Stepwise redesign of a two-helix minibinder against a Knr4/Smi1-like domain

The target was the Knr4/Smi1-like domain-containing protein from Shouchella lehensis, of which the chain used here may be a single domain. The binder was a minibinder of 64 residues that places two helices against it. Structures and outcomes alike were computed: a structure prediction model scored each interface, and no assay was run, so whether any of these designs really binds is unknown.

Target sequence: MFTMESNGPKLSTKQIELFEQSHKLCLPDSYRRFMLKWNGGWPTPNLFLVFQKQGTSVLNEFASLDDLEDLLDIYEDRLPKGFIPIGDDPGGNVICLATLSPENGSLFFWDHEEETDDPNLRTNVYHLSDSIDEFLEKLYAEEI
Starting design: MSRRSITKARRKALRKALVKENTAPLGAIARAILRDAPNREVALEGLNILQNVSRRILRAILSL

Predicted structure:
């Protein structure tokens, strides 16, 4: 059974619009709906597959809008252009959301141990899903 | 540059450094848990502990 424990207070559309204006972002529709519904959170189940590495990881949490403000500053210049850091795992890796075409709305695994001086080479980036909705649907429990 | 702007820049630099420093060892720890655990149940318990630790570290950094 899928459940989500929200990370922040319920957001209004206006709050999201102000965030977008302040950061010059256009949030993908699926992620905007996720933030309106949950404002980040702790999903259960929380295991996910990094297919191209053929490995399982654990989702720590998705950031609230307030946490995302801070994470944008913290990870600036480390992520590919248009990627924003929406979640993480226990190993220090980041779940990124692409906000620019043609990957708008897709989620990626960002492996901090494979990081290079040029994040746009994307040598440490692995596709997870085409939307956060798809990512949540693919989460599974420990018996895998 | 105002005193508030200088403090904000220093806080940002500190948070960036702390995130980088505190995430650096986590991958090795996760791999050690997976490699050395006697079975899957113990491995997953170890990852759950690491999850709680990494989340506490991030919360502390974001509160600066």
């Amino acid at each position: 059974m899928f459940t989500m424990e929200s990370n922040g207070p319920k957001l209004s559309t206006k709050q999201i619009e102000l965030f977008e204006q302040s950061h010059k972002l256009c949030l993908p529709d699926s992620y905007r709906r996720f933030m309106l519904k949950w404002n980040g959170g702790w999903p259960t189940p929380n295991l996910f597959l990094v297919f191209q590495k053929q490995g399982t990881s654990v989702l720590n949490e998705f950031a609230s809008l307030d946490d995302l403000e801070d994470l944008l500053d913290i990870y600036e210049d480390r992520l590919p252009k248009g990627f924003i850091p929406i979640g993480d795992d226990p190993g220090g890796n980041v779940i990124c959301l692409a906000t620019l075409s043609p990957e708008n709305g897709s989620l990626f695994f960002w492996d901090h141990e494979e990081e290079t001086d040029d994040p746009n080479l994307r040598t440490n980036v692995y596709h997870l899903s085409d939307s956060i909705d798809e990512f949540l649907e693919k989460l599974y429990a420990e018996e895998i | 540059m105002s005193r508030r702007s200088i403090t904000k820049a220093r806080r940002k630099a500190l948070r960036k450094a702390l995130v980088k420093e505190n995430t650096a060892p986590l991958g090795a720890i996760a791999r050690a848990i997976l490699r050395d655990a006697p079975n899957r149940e113990v491995a997953l318990e170890g990852l759950n502990i690491l999850q709680n630790v990494s989340r506490r570290i991030l919360r502390a950094i974001l509160s600066l």

In the starting model, helix 1 of the binder lay along an acidic helix of the target. Binder Lys12 and Lys16 formed salt bridges with the target's Glu76, and Arg15 formed one with Asp70, while Val19 sat against Ile74 and Tyr75. Further along, Leu26 and Gly27 met the target's glycine pair, Gly91 and Gly92, and Arg31 paired with Glu113. Helix 2 covered a more mixed surface. Leu47 rested on the target's Val58 and Leu50 on Pro90, Gln51 and Ser54 hydrogen-bonded near Asn60, Arg55 lay against Trp42, and Arg59 formed a salt bridge with Asp67. Each step below altered one or more binder residues in the template, the best design so far. A variant replaced the template only if it was superior by the score; otherwise the next step began from the same template.

Step 1 combined Gly27→Arg, Leu47→Tyr and Arg55→Gln. The variant was far inferior by the score. Gly27 had made a backbone-to-backbone hydrogen bond with the target's Gly91, Leu47 had covered Val58, and Arg55 had lain against Trp42 and Asn60. The model no longer placed any of the three replacements with confidence. A likely contributor is size, since arginine brings a long side chain to a spot where glycine had none, but the three changes were not separated.

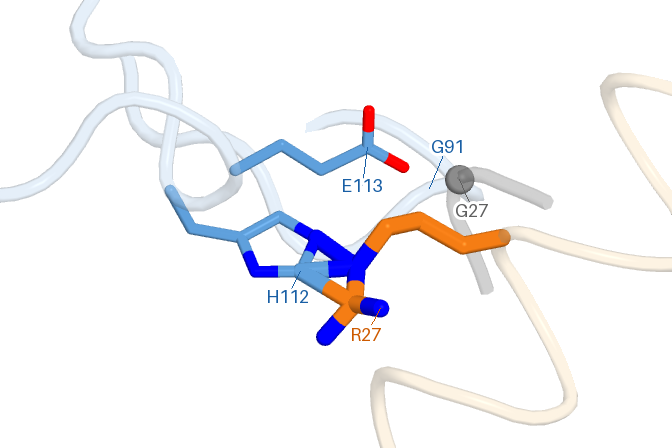
Close-up of Gly27→Arg, with the old residue in gray, the new one in orange and the target's Gly91, His112 and Glu113 in blue. Throughout, dashed lines are the polar contacts of just the one model drawn; the discussion ignores those that don't recur across predictions.

Step 2 made two changes in helix 1, Ala24→Ser and Leu26→Lys. By the score the result was far inferior to the template. Ala24 had only grazed the target's His112, whereas Leu26 had been in firm contact with Gly91; neither new side chain received a reliable position. Replacing a greasy leucine with a charged lysine may have cost the contact at Gly91, although the serine cannot be excluded.

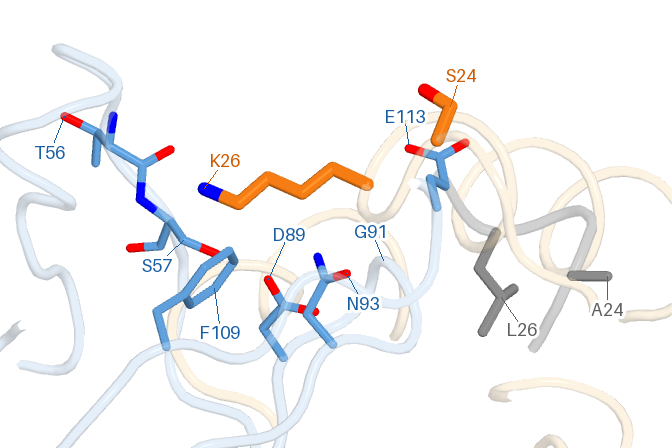
Close-up of Leu26→Lys and Ala24→Ser, laid onto the earlier design's pose, near the target's Gly91, Asn93 and Glu113.

Step 3 brought together Arg15→Gln, Arg40→Ser and Leu50→Gly. This variant, too, was far inferior by the score. Arg15 had held a salt bridge with the target's Asp70 and touched Ile74, Leu50 had covered Pro90, and Arg40 had made only a marginal contact with Glu142. None of these could be read with confidence afterwards. Glutamine carries no charge to offer Asp70, which is one plausible part of the loss.

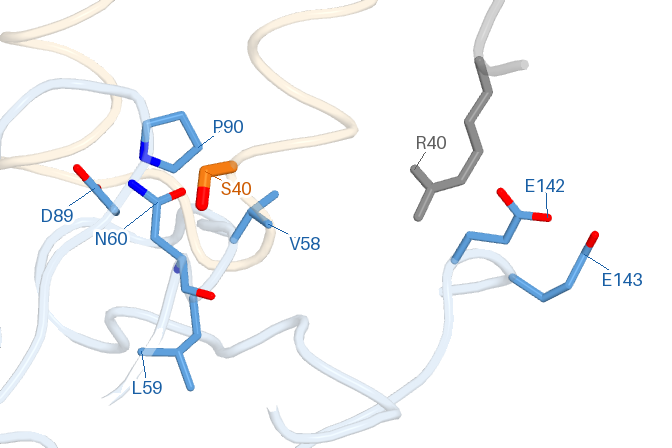
Close-up of Arg40→Ser, laid onto the earlier design's pose, near the target's Pro90, Glu142 and Glu143.

Step 4 paired Lys20→Glu with Ser54→Val, and the score put it far below the template. At position 20 the contact with the target's Arg78 faded to a slight touch, even though glutamate has the opposite charge to arginine. At position 54 the hydrogen bond to Asn60 disappeared and the contact with Pro90 weakened, as expected of valine, whose side chain cannot hydrogen-bond. Arg15 also lost its salt bridge with Asp70, while Arg59 gained a hydrogen bond to Asn7. These shifts do not settle which change did the harm.

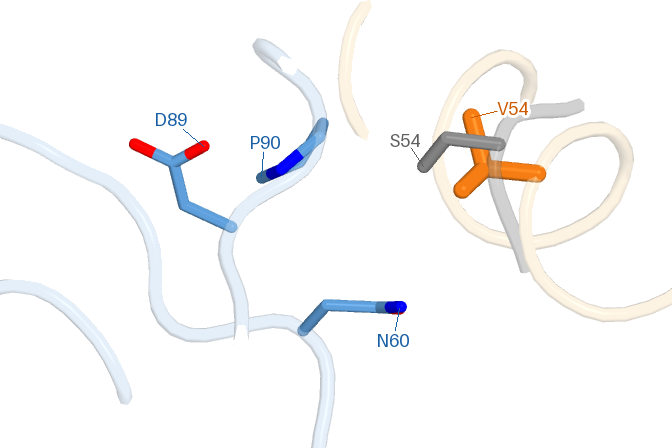
Close-up of Ser54→Val beside the target's Asn60, Asp89 and Pro90.

In step 5 two arginines of helix 2 were replaced, Arg55→Tyr and Arg59→Met. The outcome was far inferior by the score. Arg55 had lain against the target's Trp42 and Asn60, and Arg59 had formed a salt bridge with Asp67. The model gave no trustworthy placement for either new residue. Methionine is uncharged and cannot replace that salt bridge, a probable but unisolated cause.

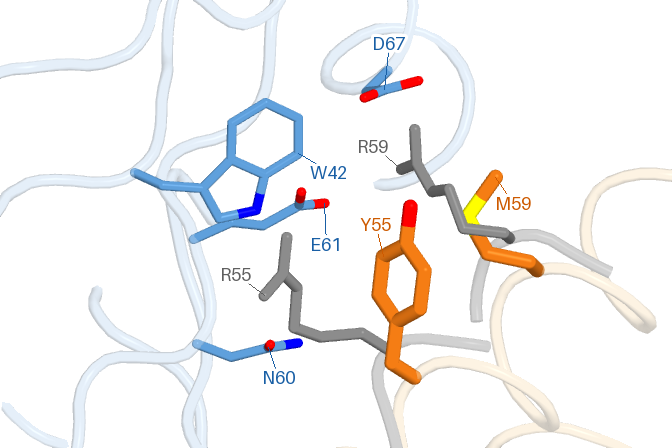
Close-up of Arg55→Tyr and Arg59→Met near the target's Trp42, Asn60, Glu61 and Asp67.

Step 6 consisted of Lys20→Phe, Leu50→Ala and Arg55→Trp. It was far inferior by the score. In the template these positions touched the target's Arg78, Pro90, and Trp42 with Asn60, respectively; in the variant all three contacts became unreadable. Alanine is smaller than leucine and would be expected to cover less of Pro90, but the tryptophan and phenylalanine were changed at the same time.

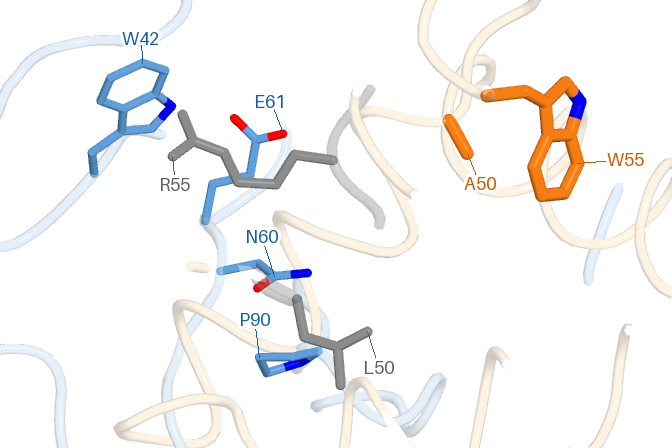
Close-up of Arg55→Trp and Leu50→Ala, laid onto the earlier design's pose, near the target's Trp42, Asn60, Glu61 and Pro90.

Step 7 placed two arginines on helix 2, Gln51→Arg and Ser54→Arg. The variant was inferior by the score, though not by the wide margin of the steps before it. Its new contacts looked rich: Arg51 touched the target's Trp42, Asn60 and Pro90 and hydrogen-bonded to Asn60, and Arg54 formed a salt bridge with Asp88. In helix 1, however, Arg15 drew away from Ile74, Val19 from Tyr75, and the backbone of Thr23 lost its hydrogen bond to His112. The listed contacts do not explain why the balance was unfavorable.

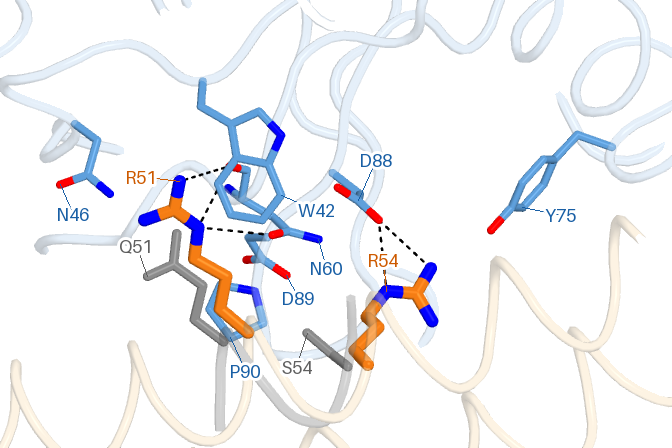
Close-up of Gln51→Arg and Ser54→Arg near the target's Trp42, Asn60, Asp88 and Pro90.

Step 8 enlarged three side chains of helix 1: Arg15→Trp, Val19→Leu and Ala24→His. By the score it was far inferior. Arg15 had paired with the target's Asp70, Val19 had nestled against Ile74 and Tyr75, and Ala24 had hardly met His112. No dependable contact could be assigned to the new residues. Tryptophan is bulky and lacks the positive charge that suited Asp70, which may account for part of the result.

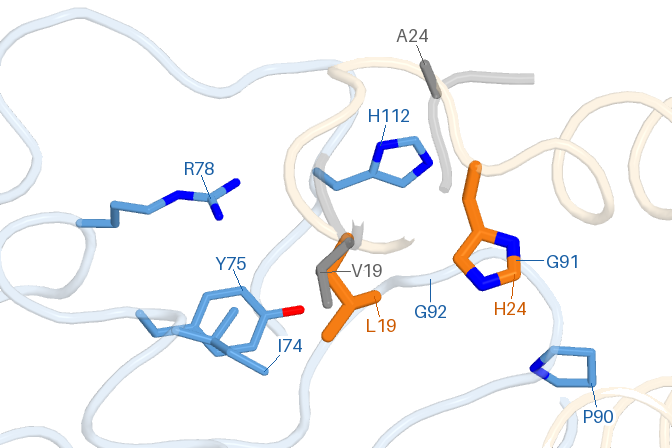
Close-up of Val19→Leu and Ala24→His near the target's Ile74, Tyr75, Gly91 and His112.

Step 9 joined Leu50→Ile to Arg55→Trp, and was again far inferior by the score. Both contacts, Leu50 with the target's Pro90 and Arg55 with Trp42 and Asn60, could no longer be modelled reliably. Isoleucine is as greasy as leucine and of equal size, so suspicion leans toward the loss of arginine's charge at position 55. That remains an inference, because neither change was tried alone.

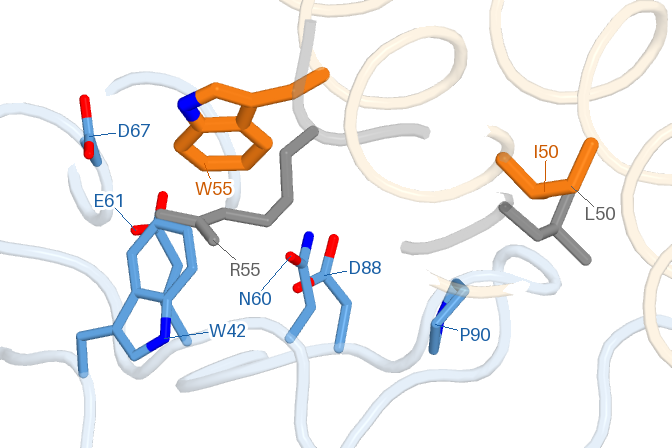
Close-up of Arg55→Trp and Leu50→Ile near the target's Trp42, Asn60, Glu61 and Pro90.

Step 10 comprised Lys12→Glu and Gln51→Lys. The variant was inferior by the score. Lys12 had touched the target's Asp73 and formed a salt bridge with Glu76; Glu12 instead brought a negative charge close to Asp73. Lys51 kept its contact with Asn60 but lost both the one with Pro90 and the hydrogen bond to the backbone of Leu59. Repulsion between like charges at position 12 probably contributed, with an unknown share due to position 51.

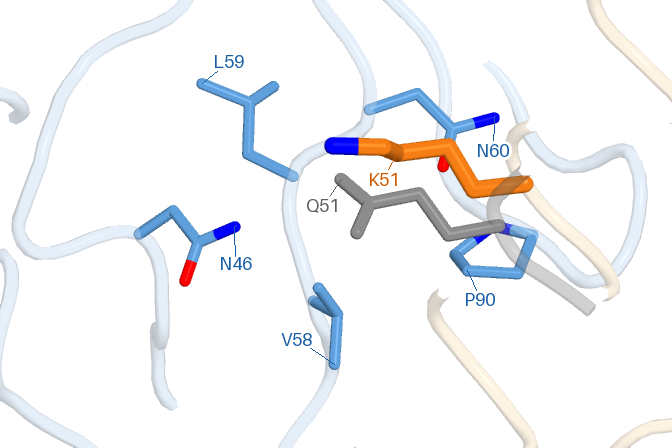
Close-up of Gln51→Lys near the target's Asn46, Leu59, Asn60 and Pro90.

Step 11 joined Arg15→Lys and Leu34→Arg. It was superior by the score, and both changes entered the template. Lys15 kept the salt bridge with the target's Asp70 and the contact with Ile74. Leu34 had touched nothing steadily, whereas the side chain of Arg34 hydrogen-bonded to the backbone of Thr56. That added polar contact is a reasonable explanation, though the two changes were not tested apart.

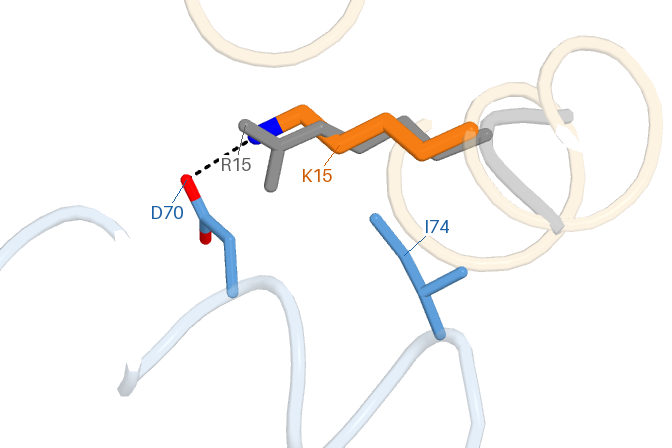
Close-up of Arg15→Lys beside the target's Asp70 and Ile74.

Step 12 tried Asn52→Glu with Ser54→Arg on the new template, and proved inferior by the score. Position 52 had no steady contact with the target before or after. Arg54 again formed a salt bridge with Asp88 and touched Gly92, but the hydrogen bond from Ser54 to Asn60 was gone, as was the salt bridge between Arg40 and Glu142. The contacts show an exchange rather than a clear cause.

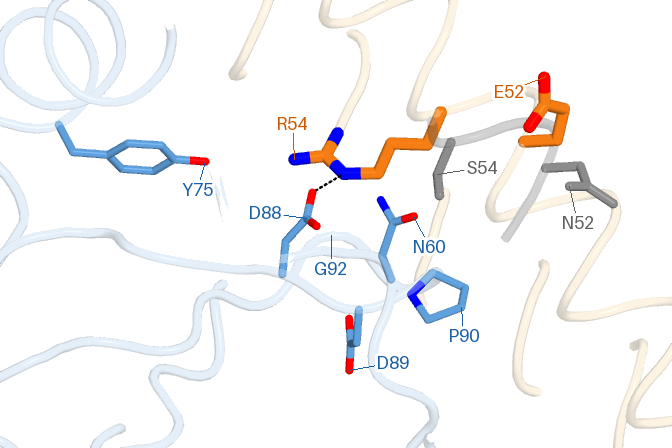
Close-up of Ser54→Arg and Asn52→Glu near the target's Asn60, Asp88, Pro90 and Gly92.

Step 13 changed Lys16→Tyr and Glu41→Met, with a score far inferior to the template's. Glu41 had made no steady contact, while Lys16 had rested on the target's Ile74 and formed a salt bridge with Glu76. Neither replacement was placed confidently. Tyrosine lacks the positive charge that lysine offered to this acidic helix, which probably mattered.

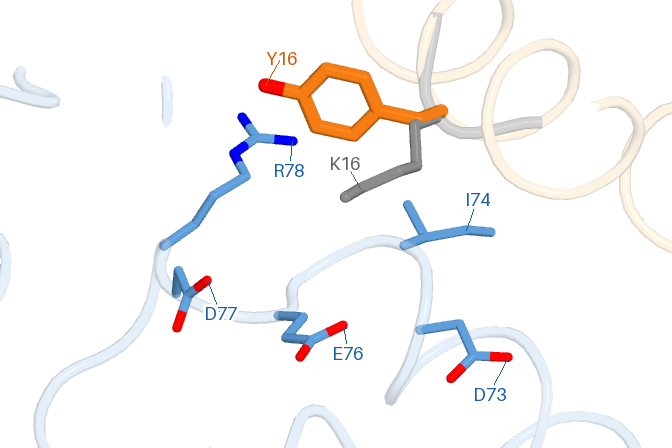
Close-up of Lys16→Tyr near the target's Asp73, Ile74, Glu76 and Asp77.

Step 14 introduced three valines, Arg31→Val, Leu50→Val and Ser54→Val. It was far inferior by the score. The template's salt bridge from Arg31 to the target's Glu113, the cover of Leu50 over Pro90 and the hydrogen bond from Ser54 to Asn60 could all no longer be seen with any certainty. Valine can supply neither the charge nor the hydrogen bond, but the separate costs are unknown.

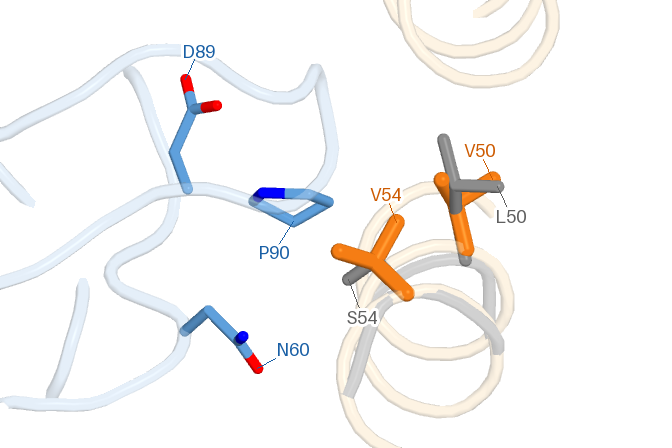
Close-up of Ser54→Val and Leu50→Val near the target's Asn60, Asp89 and Pro90.

Step 15 included Lys20→Tyr, Arg31→Gln and Arg40→Ser. By the score the variant was far inferior. Tyr20 only brushed the target's Arg78, and Gln31 only brushed Glu113, where Arg31 had formed a salt bridge. Ser40 lost every contact that Arg40 had made with Thr56 and Glu142. The uncharged glutamine opposite Glu113 offers the simplest partial explanation.

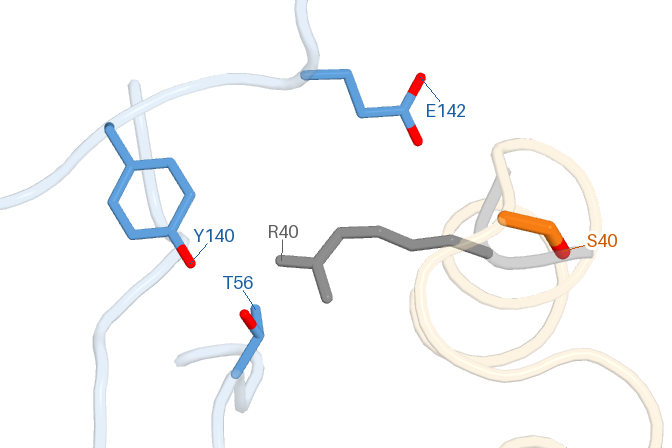
Close-up of Arg40→Ser near the target's Thr56, Tyr140 and Glu142.

Step 16 united Arg40→His, Leu44→Ile and Gln51→Gly, all in helix 2. The variant was superior by the score and became the template. On paper it gave up a good deal: His40 had no steady contact, Ile44 kept the target's Leu47 but not Glu142, and Gly51 retained only a hydrogen bond from its backbone to Asn60. Meanwhile Lys16 moved onto Glu76 and Leu26 onto Gly92. The contacts alone do not account for the gain, nor can it be assigned to any one change.

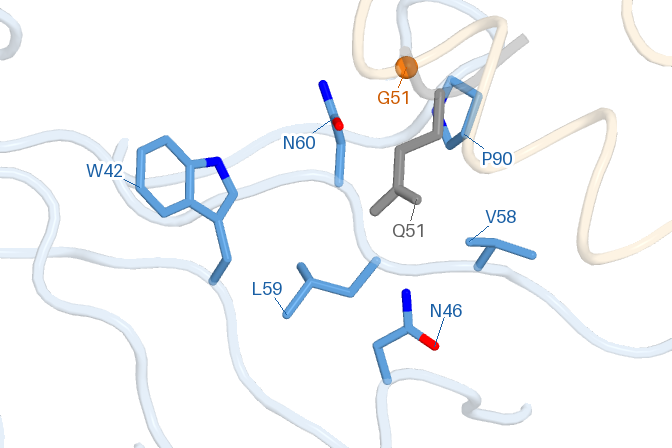
Close-up of Gln51→Gly near the target's Trp42, Leu59, Asn60 and Pro90.

Step 17 tested Glu41→Val, Asn48→Gln and Ser54→Arg. It was neither superior nor inferior by the score, and the template was retained. Val41 gained a contact with the target's Glu142, Gln48 kept the hydrogen bond to Asn46, and Arg54 formed its salt bridge with Asp88. Against this, Leu26 left Gly92 and Arg59 lost its hydrogen bond to Asn7. Gains and losses may simply have offset each other.

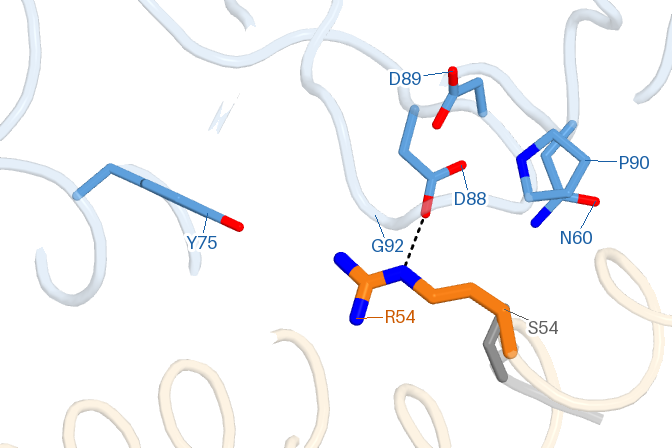
Close-up of Ser54→Arg near the target's Asn60, Asp88, Pro90 and Gly92.

Step 18 put Leu26→Gln, Ala30→Trp and Arg31→His into helix 1. The score was far inferior. Leu26 had covered the target's Gly91 and Gly92, Ala30 had barely reached Gly91, and Arg31 had paired with Glu113; the model was unsure of all three replacements. Exchanging greasy leucine for polar glutamine is one likely cost among several.

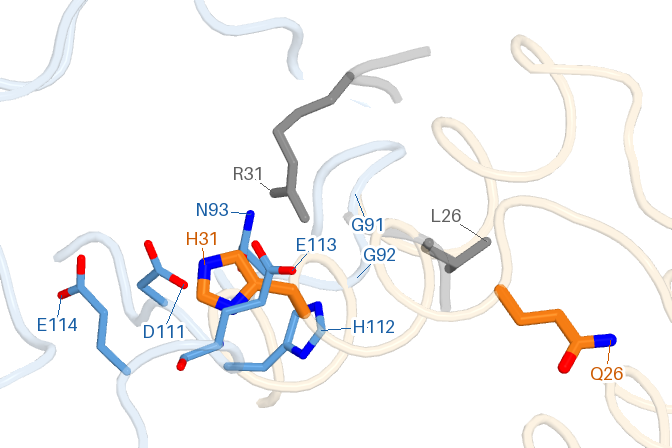
Close-up of Leu26→Gln and Arg31→His, laid onto the earlier design's pose, near the target's Gly91, Gly92, His112 and Glu113.

Step 19 combined Lys16→His, Leu26→His and Ser54→Tyr, and was far inferior by the score. Lys16 had formed salt bridges with the target's Glu76 and Asp77, Leu26 had covered the two glycines, and Ser54 had hardly touched Asn60. No new contact was modelled with confidence. Histidine is a weaker positive partner than lysine, which may explain part of the loss.

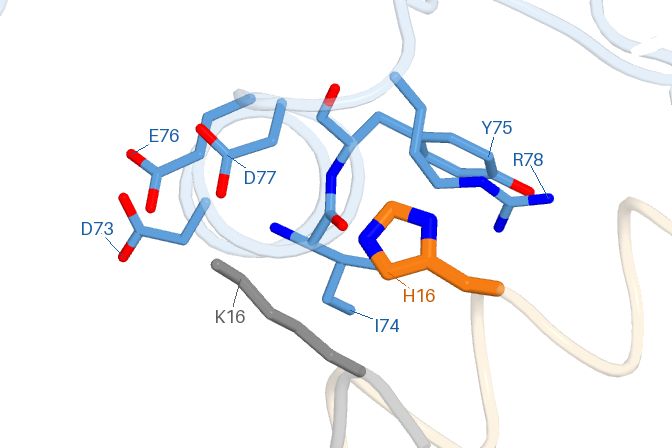
Close-up of Lys16→His near the target's Asp73, Ile74, Glu76 and Asp77.

The best design was therefore the template set at step 16, which carries Arg15→Lys, Leu34→Arg, Arg40→His, Leu44→Ile and Gln51→Gly. It was far superior by the score to the starting design, and its interface was predicted with confidence.

Final design: MSRRSITKARRKALKKALVKENTAPLGAIARAIRRDAPNHEVAIEGLNILGNVSRRILRAILSL

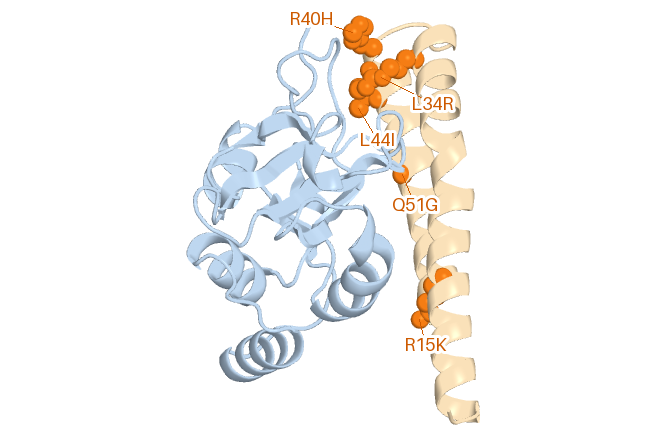
The whole final complex, with the target in pale blue, the binder in pale orange and the side chains that differ from the start as orange spheres.

Taken together, the predictions favor a binder whose first helix is positively charged where it faces the target's acidic helix. Lysines at positions 12, 15 and 16 meet Asp70, Asp73, Glu76 and Asp77, and variants with an acidic, neutral or aromatic residue at one of these positions all scored lower, though always alongside other changes. Arginine is likewise favored at position 31, opposite Glu113, and at position 59, near Asp67 and Glu61. At position 55, beside Trp42, Asn60 and Glu61, the variants with glutamine, tyrosine or tryptophan all fell far behind. Lysine was also kept at position 20, but its neighbor is Arg78, so the contacts give no clear reason.

Between these charges the target appears to want greasy side chains of the right size: leucine at position 26 over Gly91 and Gly92, at position 47 on Val58 and at position 50 on Pro90. Every substitute tried there belonged to a far inferior variant, including the close relatives isoleucine and valine at position 50. Glycine is favored at position 27, where the backbone meets Gly91. Arginine at position 34 and glycine at position 51 came with gains, but in company. Position 54 deserves caution: arginine there reached Asp88 every time, yet never in a superior variant. An added contact, even a salt bridge, is thus no guarantee of a better predicted interface, and what most needs avoiding is the loss of positive charge along the acidic helix or of leucine over the glycines and Pro90.